# Substitutions in a helical minibinder against an Erysipelotrichales phosphoesterase

The target is a phosphoesterase from Erysipelotrichales, possibly a single domain of it: MKIGIISDTHNVLRNDVLEELQTCDYILHAGDIMKEEILEKLKKTAPLIVVKGNNDYLMLNEEEYFTLAGYRFYMVHQIGEKKDVDFYIYGHSHRYECYIQNGVQYLNPGSCGRKRFSLPLTYIILILNPNGYEIIQKDVQ

The starting binder has 65 residues: SRRERRQEEAEEVIDVFEAAHRKAFAALKRALKRKGVSKKGRKEILRAFQTAGVRIASLIRKAFQ

This is the structural model for those sequences.
């Protein structure tokens, strides 16, 4: 199972990012989408799970629990309390982060939208298999 | 729409802020280097400055909602 993980797009959906997402089985968006047009375009591209960011006005849930390929996920825009899951997905800082803490895989895809404050633009491709997973950091230019 | 216009206005204010932030970032980096702050210490401080920039931009966007 191939999963595209993006966040903090802030009214920007780049063509090369969209092209990669077209090959994914699911898209996860950790918040700050802002434009409904971006949300609708992502929904047309693949099955979408999305949470509300601090700059969103859209009617979205603030957090989501879900299971994909037997792995348990928690997604929220701002990292907070620990959760008993396999993957903890968040955004907000616009900074790519990938670490394991107490058996939980934490993932922040960074921002793939508008380049701000010299932070690199990034997103994640997550490959799920029955006996393991692979995390691929994608850099956007 | 009015919402789209407000969002554009917020980005214009963020543009002004980012220009000032860029100059301050460069000045801070030079000052730290001149005072002999370690490469690790300079990196940590400058990353915090970038994070502050993103956080302030988020507050600016919220103020225009």

The site is made of target loops. One carries the basic R114 and R116, followed by F117, S118 and L119. Another runs from H92 to R95, and others contribute H10, N11, M34, N54, N55 and Y57. The binder's first helix presents acidic side chains to R114 and R116, its second reaches from R95 to N55, and both touch the ring of F117.

All structures and outcomes here are computed from models of the interface, and none is measured. Each variant is compared with its parent sequence, the best design up to that point.

## E11->Q/V54->Y

This variant is predicted to bind far worse than the starting sequence. Binder E11, on helix 1, forms salt bridges with target R114 and R116, while V54, on helix 2, rests against target H94 and F117. The variant cannot be placed reliably, so lost charge and crowding by tyrosine are only plausible explanations.

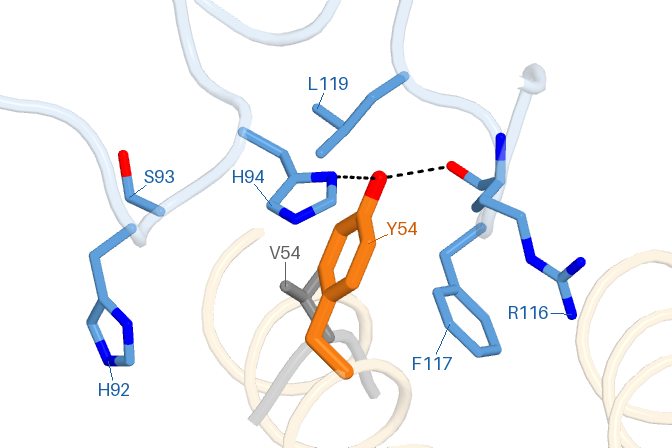
V54->Y, with the old side chain in gray, the new one in orange and target residues, including H94 and F117, in blue. Throughout, dashed lines are the polar contacts of just the one model drawn; the text counts only contacts that most of the models share.

## Q50->R/R61->A

With these helix 2 substitutions, the modelled interaction gets much weaker. Binder Q50 normally hydrogen-bonds to the target's F117 backbone, and R61 lies across target H10, M34 and N55. No dependable binding mode emerges, but alanine would give up most of that packing, and arginine would add positive charge to an already basic surface.

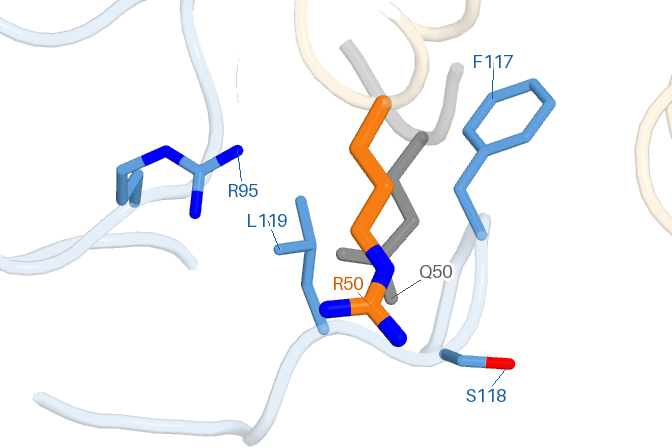
Q50->R with target R95, F117, S118 and L119.

## F17->M/R61->K

Predicted affinity falls with this pair. Methionine keeps binder position 17 hydrophobic where helix 1 meets target F117, and lysine keeps the charge at 61. Lysine may pack less well than arginine's flat guanidinium group, though the modelled complex is too uncertain to tell.

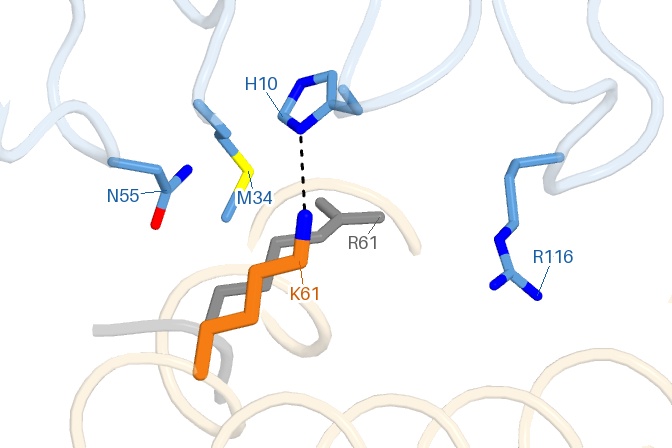
R61->K among target H10, M34, N55 and R116.

## E11->Y/E18->L

The calculation strongly disfavors this combination. Like E11, binder E18 pairs with target R116 in the parent sequence, and it also hydrogen-bonds to the F117 backbone. The variant's position is unresolved, but removing both carboxylates probably leaves helix 1 poorly matched to the basic loop.

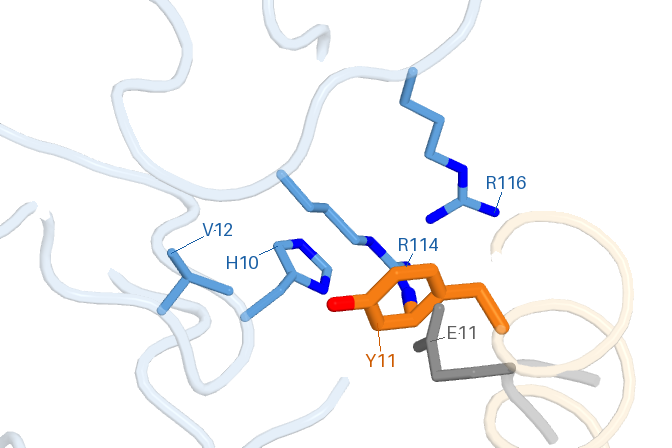
E11->Y beside target H10, V12, R114 and R116.

## Q7->R/Q65->R

The double arginine variant scores below the parent sequence. Binder Q7, on helix 1, hydrogen-bonds to target N11 and touches M34, while the terminal Q65 bonds to the target's N55 backbone. Longer, charged side chains may suit these spots poorly, although there is no trustworthy structure to show it.

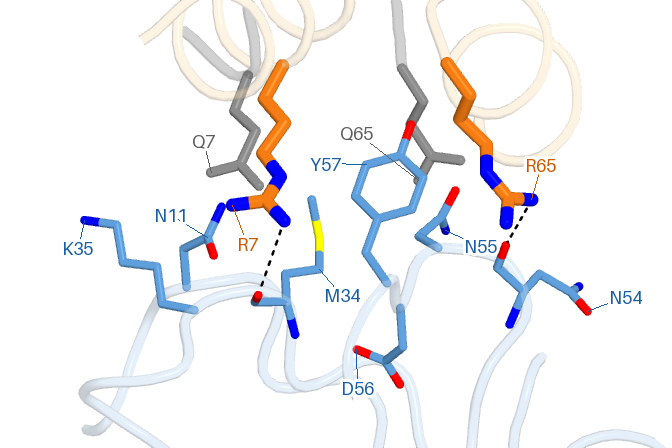
Q7->R/Q65->R with target residues including N11, M34, K35 and N55.

## Q7->R/F17->G

Here predicted affinity falls sharply, and the binder has no well-defined placement. Glycine removes the side chain that meets target F117 and tends to destabilize helices. That could explain a larger loss than in the previous variant, but Q7->R has a different partner in each.

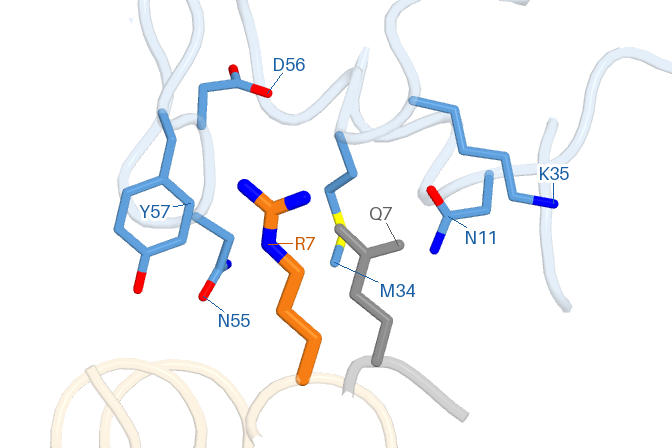
Q7->R near target N11, M34, K35 and Y57.

## S58->Q/Q65->L

This pair is predicted to bind worse, so the starting design remains the parent sequence. Binder S58, on helix 2, hydrogen-bonds to target N54 and N55. Glutamine may be too long there, and leucine at 65 has no side-chain group for hydrogen bonding. The new contacts cannot be assigned with confidence.

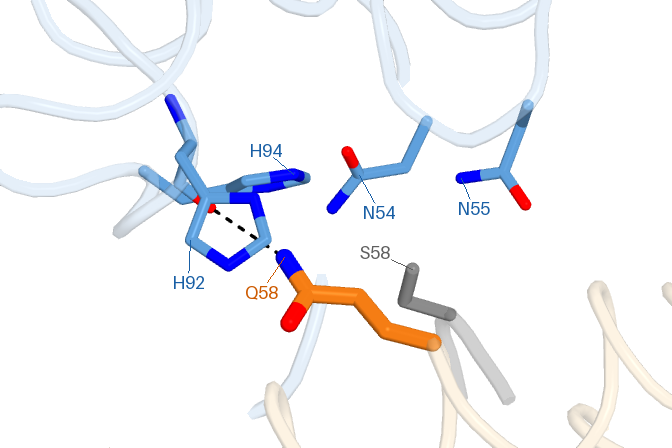
S58->Q with target N54, N55, H92 and H94.

## F17->L

The modelled interaction gets stronger with F17->L, which is carried forward. Leucine still contacts target F117, while binder F25 now touches S118 and Q50 bonds to the S118 backbone. An unfavorable approach of binder E4 to target E37 disappears, as do the bond from Q7 to target N11 and the salt bridge from E11 to target R114. The smaller hydrophobic side chain may let the binder settle differently around F117.

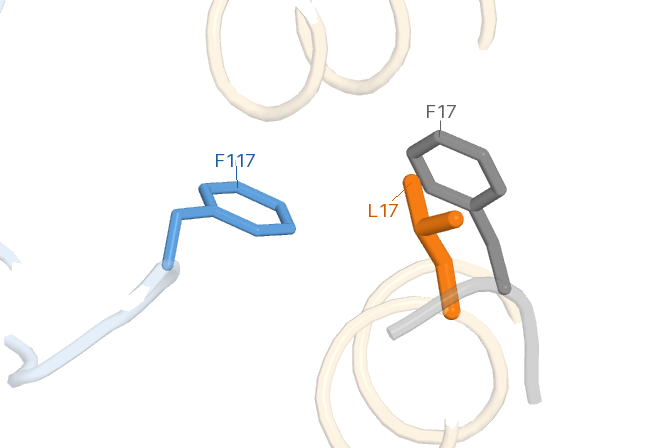
F17->L beside target F117.

## G53->A/R55->E

This variant scores above the parent sequence and replaces it. On helix 2, G53 only grazes target F117, whereas alanine puts a methyl group against it. Binder R55 has no persistent partner, but glutamate lies against target H92 and hydrogen-bonds to it. Binder Q7 also recovers its bond to target N11. Both substitutions add sensible contacts, so either or both could account for the gain.

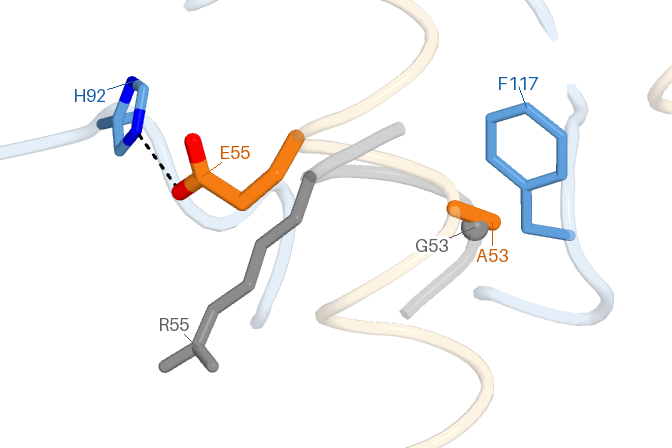
G53->A/R55->E with target H92 and F117.

## V54->M

On its own, V54->M makes the modelled interaction much weaker. The binder's valine sits against target S93 and H94; methionine keeps H94 but trades S93 for F117 and L119. Hydrogen bonds from binder Q7, E55 and S58 to target N11, H92 and N55, respectively, are lost. The longer side chain probably shifts the binder, disturbing contacts well beyond its own.

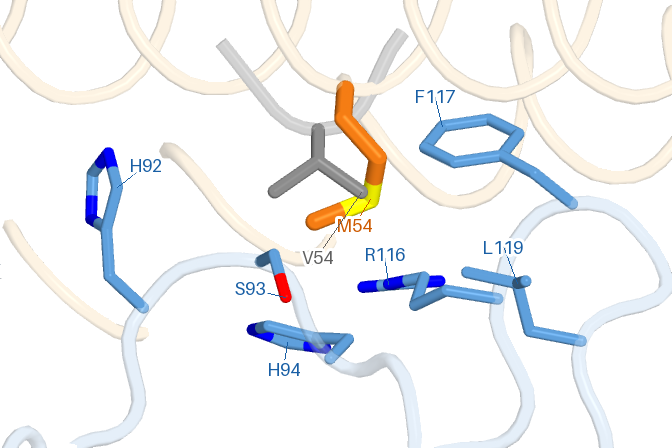
V54->M with target H92 to H94, R116, F117 and L119.

## E18->D/A24->E

The calculation favors this pair, and it becomes the parent sequence. Binder D18 keeps the glutamate's packing against target R116 and F117 and its bond to the F117 backbone. Position 24, also on helix 1, has no lasting target contact before or after. Elsewhere, binder V54 gains target F117 and R61 loses M34. These contacts do not clearly explain the result; a snugger fit of aspartate or extra negative charge toward a basic site might contribute.

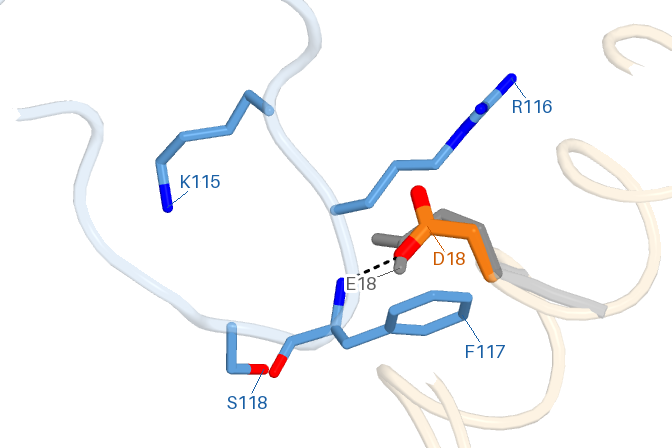
E18->D alongside target K115, R116, F117 and S118.

## E8->G/Q50->R

Predicted binding is far worse for this variant. Glycine removes a salt bridge between binder E8, on helix 1, and target R114. Arginine at 50 keeps the bond to the target's F117 backbone but loses glutamine's bonds to R95 and the S118 backbone. Both variants containing Q50->R fare badly, consistent with repulsion from R95, though neither isolates it.

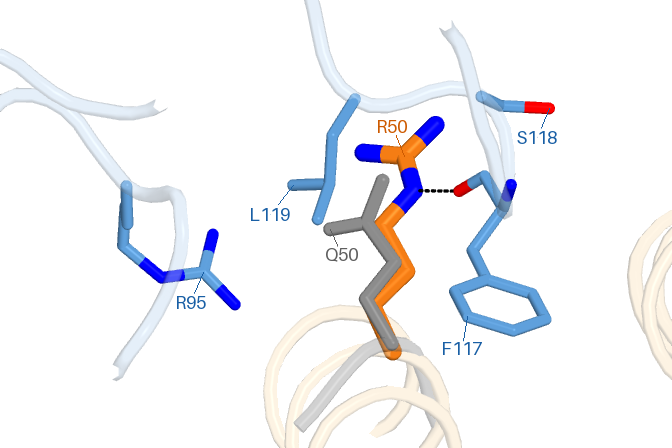
Q50->R shown with target R95 and F117 to L119.

## E11->A

Predicted affinity falls with E11->A. The binder keeps its backbone hydrogen bond to target R116, but loses the salt bridges to R114 and R116 and the packing against R114. As a single substitution, this is the cleanest evidence that the glutamate side chain contributes, most likely through its charge.

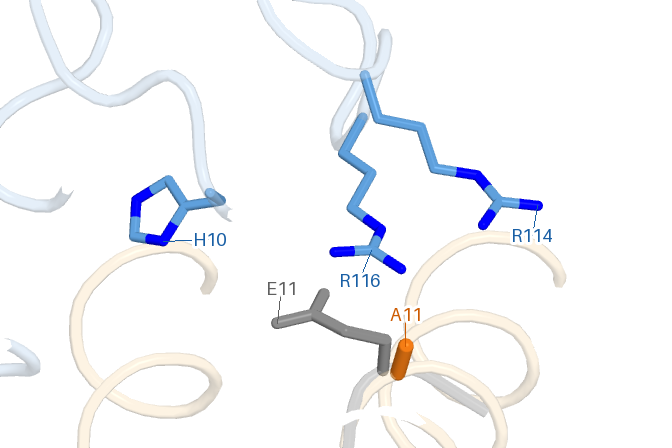
E11->A with target H10, R114 and R116.

## E11->P/T51->Y

This combination scores far below the parent sequence. Proline gives up the glutamate's salt bridges and scarcely reaches target R116, and binder E8 loses its pairing with R114. On helix 2, tyrosine exchanges threonine's hydrogen bond to target R95 for packing against R95 and L119. That exchange, or distortion of helix 1 by proline, may explain a larger loss than with alanine.

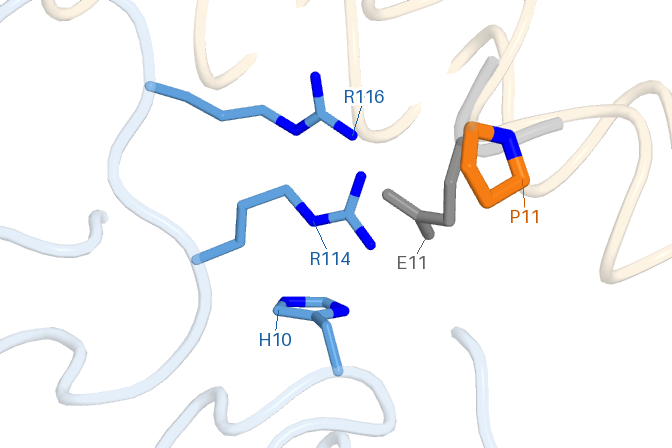
E11->P next to target H10, R114 and R116.

## D18->E/A57->S

The modelled interaction gets weaker with this pair. Both binder positions keep their target partners, R116 and F117 for 18 and F117 for 57, but V54 loses touch with F117. That contact appeared in the variant that introduced D18, hinting that the shorter acid helps. A serine hydroxyl on helix 2 may also suit the aromatic ring poorly.

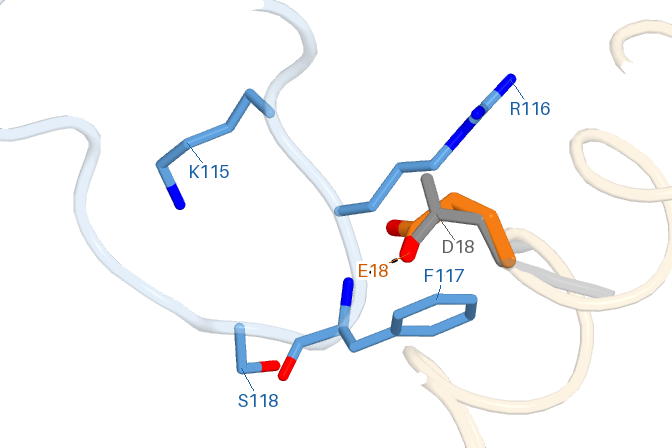
D18->E with target residues K115 to S118.

## E11->W/D18->M

These substitutions are strongly disfavored by the calculation, which finds no convincing arrangement for the complex. Both replace binder acids that engage the target's R114 to F117 stretch. As with E11->Y/E18->L, the likely problem is that bulky, uncharged side chains cannot reproduce those polar interactions.

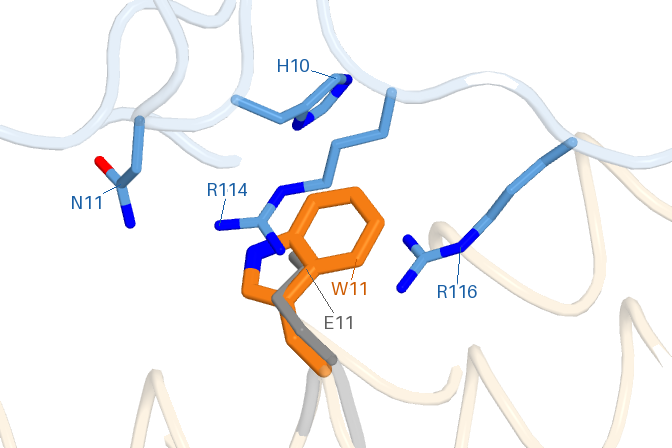
E11->W laid onto the parent sequence's pose, with target H10, N11, R114 and R116.

## The best design and what the target favors

The best design carries F17->L/E18->D/A24->E/G53->A/R55->E: SRRERRQEEAEEVIDVLDAAHRKEFAALKRALKRKGVSKKGRKEILRAFQTAAVEIASLIRKAFQ

It is predicted to bind far better than the start, and its interface is modelled with confidence.

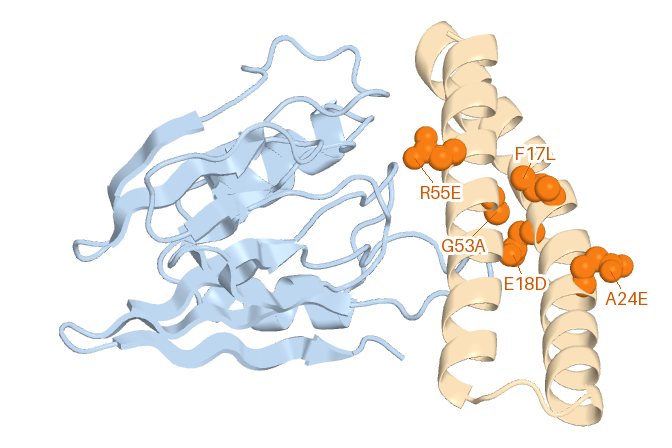
The whole final complex, with the target in pale blue, the binder in pale orange and side chains that differ from the start as orange spheres.

The predictions favor an acidic face on helix 1, with binder E8, E11, D15 and D18 meeting target R114 and R116. Around target F117 they favor modest hydrophobic side chains: L17, A53, V54 and A57. Along helix 2, the favored design places polar Q50 and T51 at target R95, E55 at H92 and S58 at N54 and N55, with R61 lying against H10 and N55.

The firmest preferences, resting on single substitutions, are glutamate over alanine at 11, leucine over phenylalanine at 17 and valine over methionine at 54. The rest come from paired changes or contacts alone. The calculations argue against removing the helix 1 acids or enlarging position 54 and, less directly, against arginine at 7 or 50 and glycine or proline in the contacting face of helix 1.